# A nanobody against an Actinomycetes plasmid stabilization protein

A tryptophan marks this site on a plasmid stabilization system protein from Actinomycetes. It lies on a strand, near an arginine, and the rest of the site is helical and largely nonpolar, with an aspartate nearby. All structures and binding effects here come from a model, and experiments might show something different.

Target sequence: MNYRIIWDDPAINAAARFLKDDPEGLQQVFAAVDLLAVDPRPIGTAEYGSPDLRRMHVGFYRVMYEITESTVTIMVMHLGRTG

Starting nanobody: DVQLVESGGGLVQAGGSLRVSCAASGRTPIIYAMGWFRQAPGKEREFVAAIKWYTGSTYYADSVKGRFTISRDSAKNTVYLQMNSLKPEDTAVYYCAAQLLTDYGSPSNEDDYDYWGQGTQVTVSS

Computed backbone of the complex, before any changes:
């Protein structure tokens, strides 16, 4: 099943900032988020209160996202970085 | 909003080559993917090729694999379609399209593209 990906405004703004100084890191983030469209609950991601609210680590980045099964969508709510 | 402008279409003999390009301008949001679609007279618009902007992954319709190559120049916000070994069946209006990172789906599904150019005519004569 292919999920549609939506990025919330705070996550988009973070991506734009990180692209300025770490485009290679963001390439890895985008590749990992793309895989969620086919496998929304991959091994290595953590639940954050429910199986539909999850956190994924990609290099130094943390991606918080929510799965909505009724609309077959994933919302990327937050993108953070250590450092 | 994003504005897409195609160029490079024209008349070419069968077996020949042509390169079309599409420049994105206007507000510069984060592009997820750019693609090419084509529509021949009396036919449905069909997917040709797409490229994911940051990963570089490419996608091709079976009818063009091995003959067409999609590429990008991110400094110019431009996507290219190199068309080799052209056939009369490739005659169509070629449309450039874009998906933004804000809301995206499949690179090959025209319904997932929100921004479209006006098209450029490619005519392949026998």
């Amino acid at each position: 099943m292919n999920y549609r990906i939506i990025w919330d405004d705070p996550a988009i703004n973070a991506a734009a900032r990180f692209l300025k100084d770490d485009p290679e890191g963001l390439q890895q983030v985008f590749a990992a988020v793309d895989l969620l469209a086919v496998d929304p609950r991959p091994i290595g991601t953590a639940e954050y209160g429910s199986p539909d609210l999850r956190r994924m680590h990609v290099g130094f980045y943390r991606v918080m996202y929510e799965i909505t099964e009724s609309t077959v969508t994933i919302m990327v709510m937050h993108l953070g970085r250590t450092g | 909003d994003v504005q897409l402008v195609e160029s490079g279409g024209g008349l070419v003999q069968a077996g020949g080559s042509l390169r079309v390009s599409c420049a994105a301008s206007g507000r510069t949001p984060i592009i997820y993917a750019m693609g090419w679609f084509r529509q021949a007279p009396g036919k449905e618009r069909e997917f040709v090729a797409a490229i994911k902007w940051y990963t570089g992954s490419t996608y091709y319709a079976d009818s063009v694999k091995g003959r067409f190559t999609i590429s990008r120049d991110s400094a110019k916000n431009t996507v290219y379609l190199q068309m080799n070994s052209l056939k009369p069946e490739d005659t169509a209006v070629y449309y450039c399209a874009a998906q933004l990172l804000t809301d995206y789906g499949s690179p090959s599904n025209e319904d997932d593209y929100d921004y479209w150019g006006q098209g450029t005519q490619v005519t392949v004569s026998s």

Numbering runs sequentially along each chain rather than following an antibody scheme. Each mutant is compared with the baseline, the best design up to that point.

## The helices and the Arg4 edge

Ile30Leu changes a binder CDR1 residue that rests on the target's Ala15, Ala16 and Leu19. The mutant is predicted to bind worse. Leucine meets target Ile12 instead, suggesting that isoleucine's branching fits this helix better.

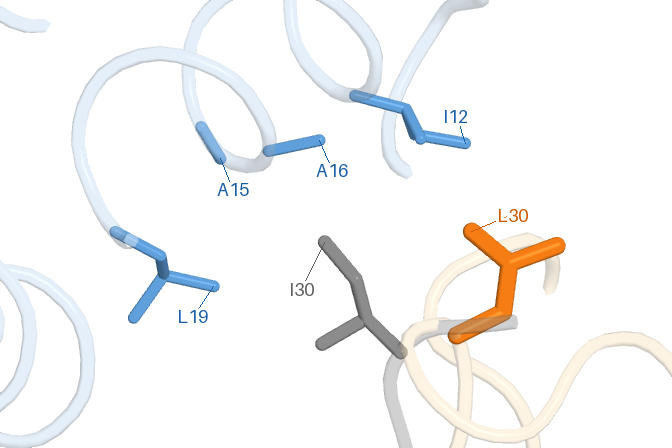
Ile30Leu beside target Ile12, Ala15, Ala16 and Leu19, with the old side chain gray, the new one orange and target residues blue. Here and below, any dashes link polar atoms that lie close in one sampled model; the text counts only contacts that most of the models share.

Gly105Lys adds a side chain where CDR3 only grazes target Arg4. The modelled interaction gets much weaker. Lysine finds no stable partner, and the salt bridge from binder Asp112 to Arg4 disappears. A positive charge here may disturb the loop's fit beside the arginine.

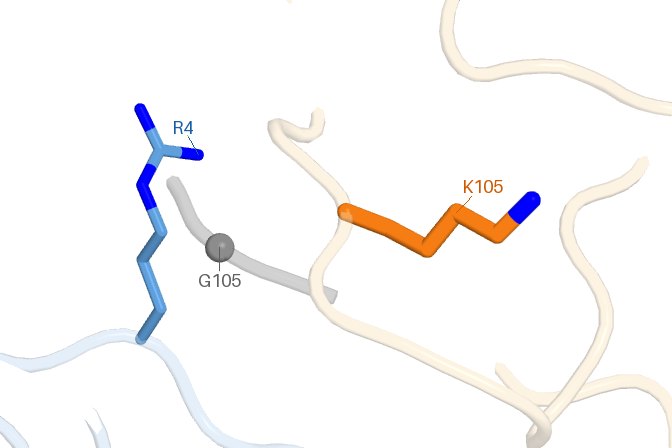
Gly105Lys with target Arg4.

Tyr32Lys replaces a CDR1 ring that lies against target Asp34 and hydrogen-bonds to it. This mutant scores far below the baseline. The model cannot place it reliably, so its contacts are unknown, but an opposite charge seems insufficient to replace the ring.

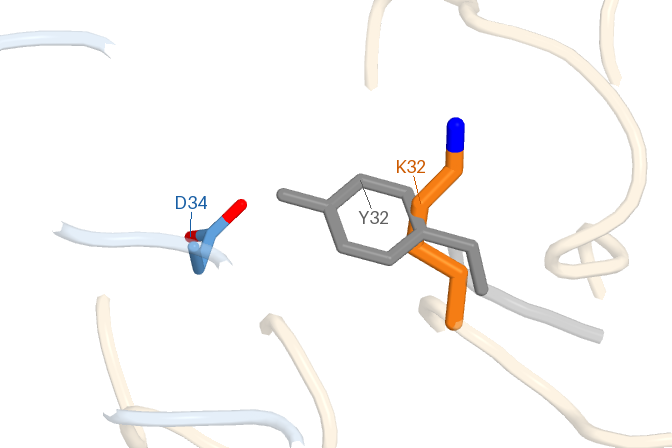
Tyr32Lys with target Asp34.

Asp112Arg reverses the charge of a CDR3 residue that forms a salt bridge with target Arg4. The change is predicted to be tolerated, without a gain, and is not kept. The arginines lie together despite their like charges, while binder Tyr104 gains contact with target Trp7. The bridge may contribute little, or the new contacts may offset its loss.

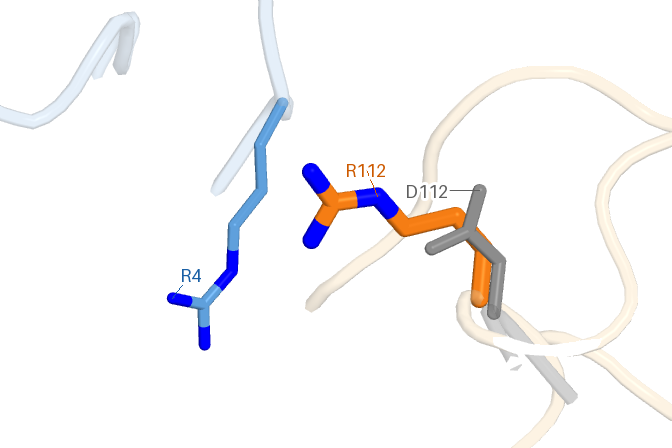
Asp112Arg with target Arg4.

## CDR3 around Trp7 and Arg4

Leu101His alters the CDR3 residue nestled against the target's Trp7, Ile12 and Phe30. The mutant is a far poorer predicted binder. No dependable pose emerges, and a polar, rigid ring probably suits this greasy cluster badly.

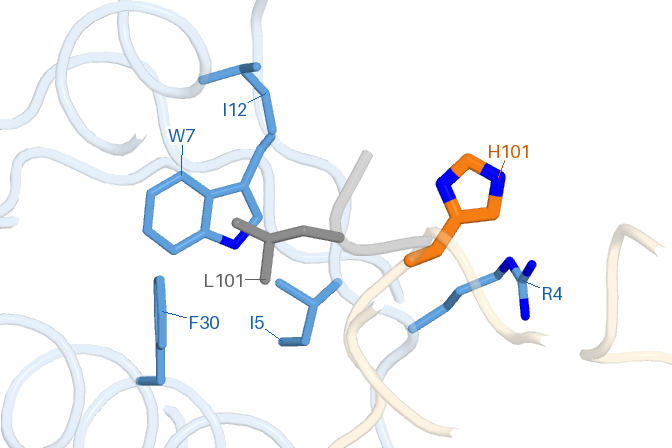
Leu101His laid onto the earlier design's pose, with target Arg4, Ile5, Trp7, Ile12 and Phe30.

Asp114Lys reverses the charge of a CDR3 residue with no lasting hold on the target. It is predicted to bind better and becomes the baseline. Lysine sits near the like charge of target Arg4, while binder Tyr104 gains packing and a hydrogen bond with target Trp7. Those Tyr104 contacts also appear in mutants that do not improve, so the gain is not clearly explained.

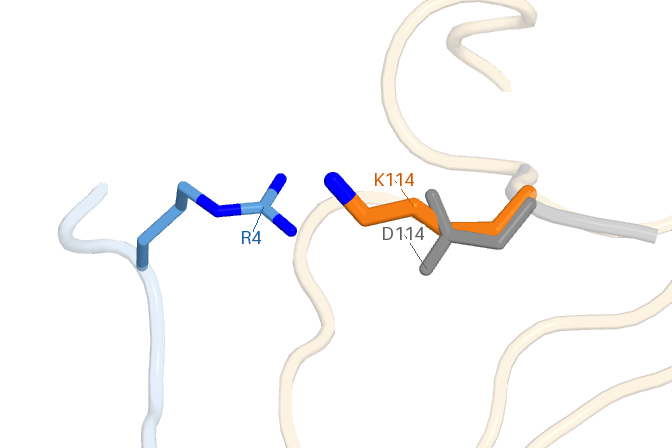
Asp114Lys with target Arg4.

Leu101Phe puts an aromatic ring where the binder's leucine meets target Trp7, Ile12 and Phe30. The change is predicted to be severely damaging. Phenylalanine touches the same residues, so contacts alone do not account for this. Together with the histidine mutant, it suggests that the space accommodates leucine better than a flat ring.

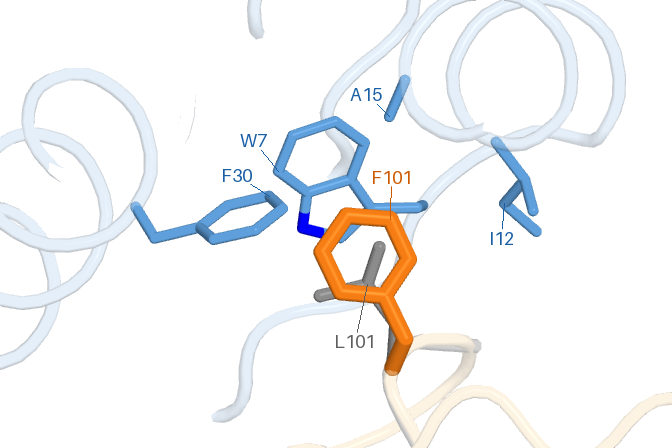
Leu101Phe with target Trp7, Ile12, Ala15 and Phe30.

## CDR2 and the helical face

Thr55Ile removes the hydroxyl from a CDR2 residue that leans on target Ala31. The modelled interaction gets stronger, and the change joins Lys114 in the baseline. Isoleucine covers target Phe30 as well as Ala31 and makes a backbone hydrogen bond with Gln27, although binder Leu101 loses touch with target Ile12. The larger nonpolar side chain probably matches this helical surface better.

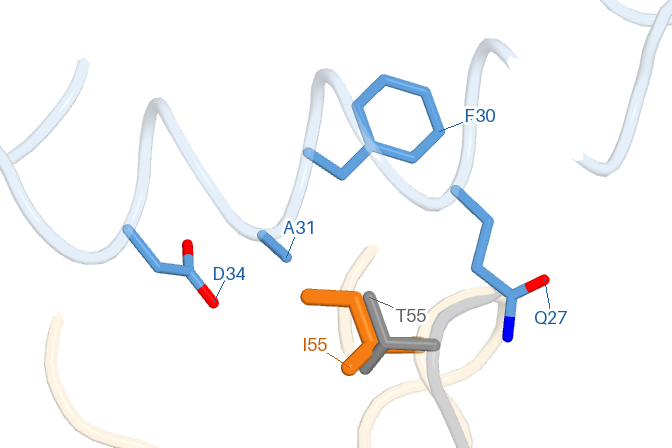
Thr55Ile with target Gln27, Phe30, Ala31 and Asp34.

Tyr54Asp swaps out the neighboring CDR2 ring, which spans target Leu19 and Phe30. The mutant is predicted to bind much worse. Aspartate keeps Phe30 and has a backbone hydrogen bond with target Gln27, but no longer reaches Leu19. Lost coverage and a charge against nonpolar residues are likely costs.

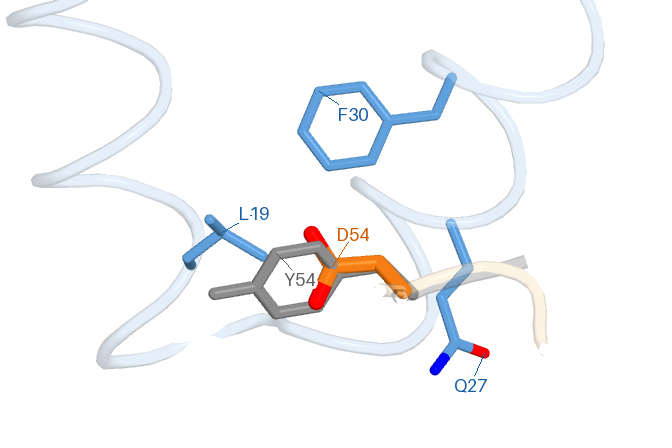
Tyr54Asp with target Leu19, Gln27 and Phe30.

Tyr54Ser replaces the same ring over Leu19 and Phe30 with a small, neutral side chain. It scores below the baseline. Serine also touches only Phe30. Its smaller penalty fits the idea that losing the ring is costly and adding a negative charge compounds the cost.

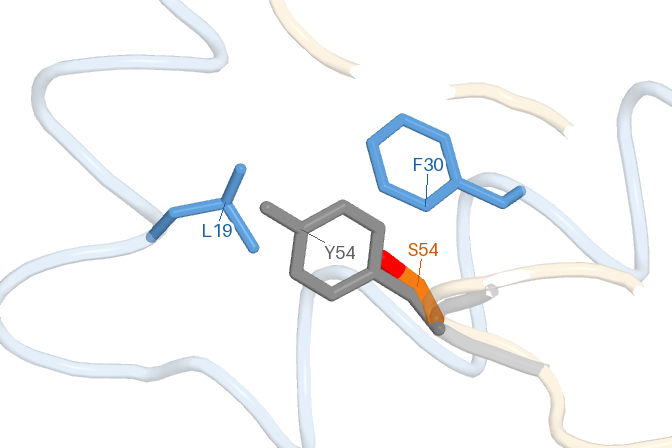
Tyr54Ser with target Leu19 and Phe30.

## CDR3 along the strand

Gly105Glu introduces an acid at the binder glycine that brushes target Arg4. Predicted binding is essentially unchanged, so glycine stays. Glutamate lies against Arg4 and forms a salt bridge, whose benefit may be cancelled by the cost of shedding water. Since this long side chain fits, the earlier lysine's problem is more plausibly charge than size.

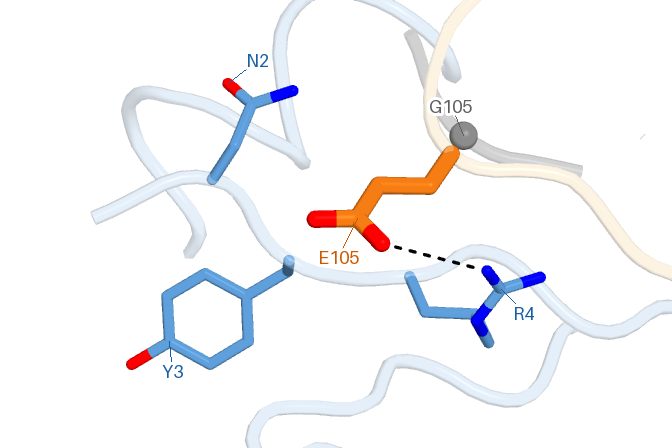
Gly105Glu with target Asn2, Tyr3 and Arg4.

Tyr104Leu changes a CDR3 residue that pairs backbone to backbone with target Ile5, rests on Ile5 and Trp7, and hydrogen-bonds to Trp7. The modelled interaction gets far weaker. Leucine retains the Ile5 contacts but loses those with Trp7, and binder Tyr32 stops resting on target Asp34. Tyrosine's reach and hydroxyl both may matter.

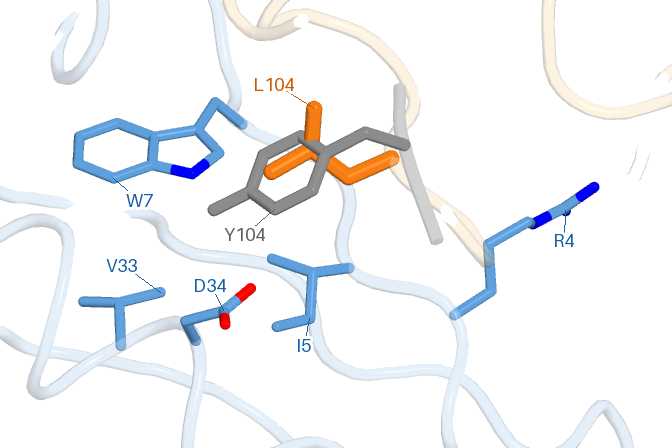
Tyr104Leu with target Arg4, Ile5, Trp7, Val33 and Asp34.

Tyr104Ile places a beta-branched residue at the same position against Ile5 and Trp7. It is a poorer predicted binder than the baseline, though by less than the leucine mutant. Again Ile5 is held and Trp7 is lost, which points to the value of the tyrosine side chain. Isoleucine's preference for strand geometry may soften the loss.

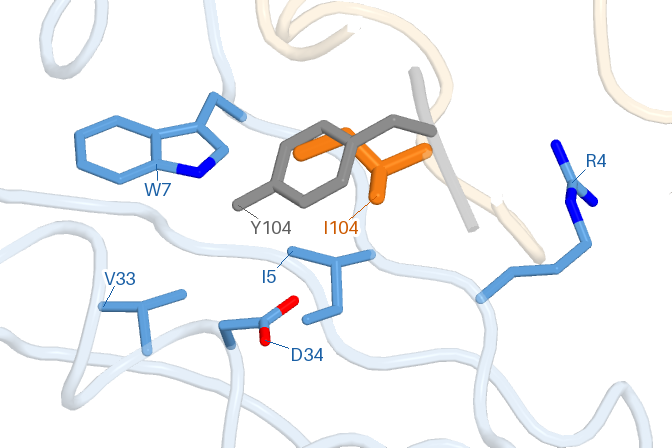
Tyr104Ile with target Arg4, Ile5, Trp7, Val33 and Asp34.

Thr102Ile alters a CDR3 residue that touches target Ile12 and shares a backbone hydrogen bond with Trp7. The mutant scores level with the baseline and is not carried forward. The backbone bond survives, and the Ile12 contact passes to binder Leu101. This position appears to work mainly through its backbone.

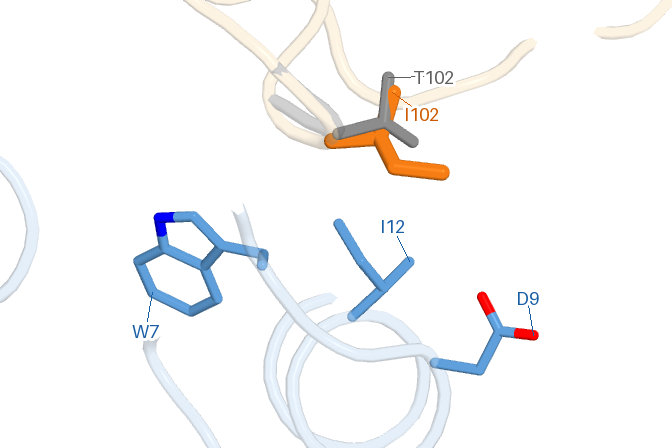
Thr102Ile with target Trp7, Asp9 and Ile12.

Lys114Arg exchanges the binder's lysine near target Arg4 for another basic residue. The change is predicted to be neutral, and lysine remains. Arginine is likewise close to Arg4 without bonding to it, so the shape of the positive group seems unimportant.

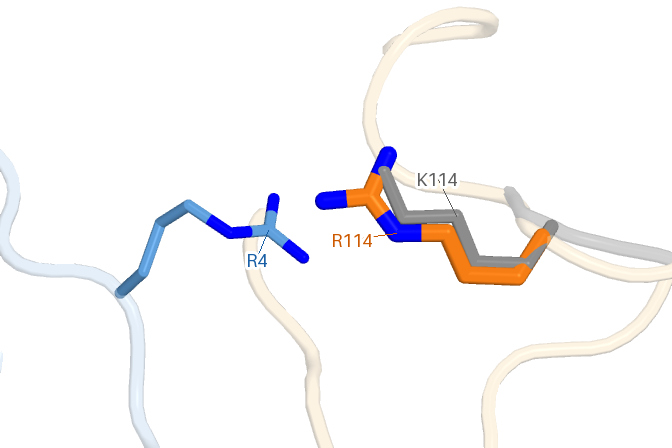
Lys114Arg with target Arg4.

Asp103Tyr replaces a CDR3 acid that engages target Arg4 through packing, a salt bridge and a backbone hydrogen bond. The change is predicted to be advantageous and is kept. Tyrosine lies across target Arg4 and Ile6, while binder Leu101 regains Ile12 and takes over the Trp7 backbone bond from Thr102. Covering more of the strand, perhaps with a cation–π interaction, appears to outweigh the lost charge pair.

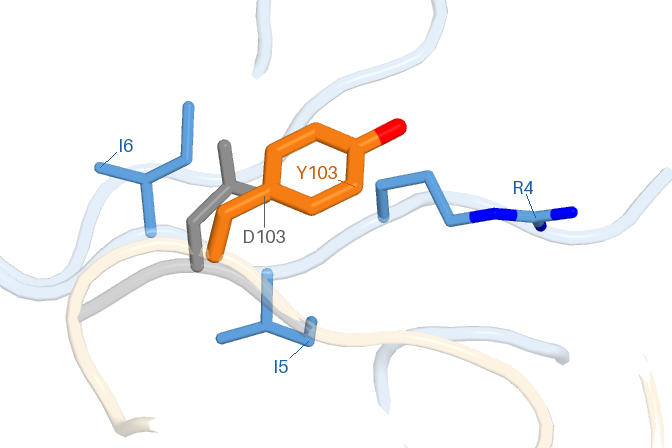
Asp103Tyr with target Arg4, Ile5 and Ile6.

## What the target wants

The best design combines Thr55Ile, Asp103Tyr and Asp114Lys. It is predicted to bind far better than the starting nanobody, with a confidently modelled interface.

Final nanobody: DVQLVESGGGLVQAGGSLRVSCAASGRTPIIYAMGWFRQAPGKEREFVAAIKWYIGSTYYADSVKGRFTISRDSAKNTVYLQMNSLKPEDTAVYYCAAQLLTYYGSPSNEDDYKYWGQGTQVTVSS

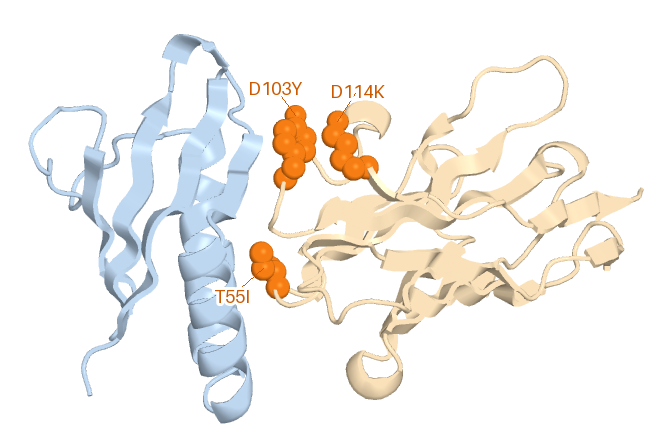
The final complex, with the target pale blue, the binder pale orange and side chains that differ from the start as orange spheres.

Along the strand, the predictions favor backbone pairing between CDR3 and target Ile5 and Trp7, supported by well-fitted side chains. These are the binder's Leu101 against target Trp7, Ile12 and Phe30, Tyr103 over Arg4 and Ile6, and Tyr104 reaching Trp7.

On the helices, they favor nonpolar coverage, with binder Ile30 on target Ala15, Ala16 and Leu19, Tyr54 on Leu19 and Phe30, and Ile55 on Phe30 and Ala31. Target Asp34 is held by binder Tyr32 and by a salt bridge from Lys52, a position not varied here.

Salt bridges to target Arg4 bring little predicted benefit, and a basic residue at binder position 114 is favored over aspartate for unclear reasons. The predictions argue against rings at binder position 101, small polar or acidic residues at 54, aliphatic residues at 104, leucine at 30, and lysine at 32 or 105.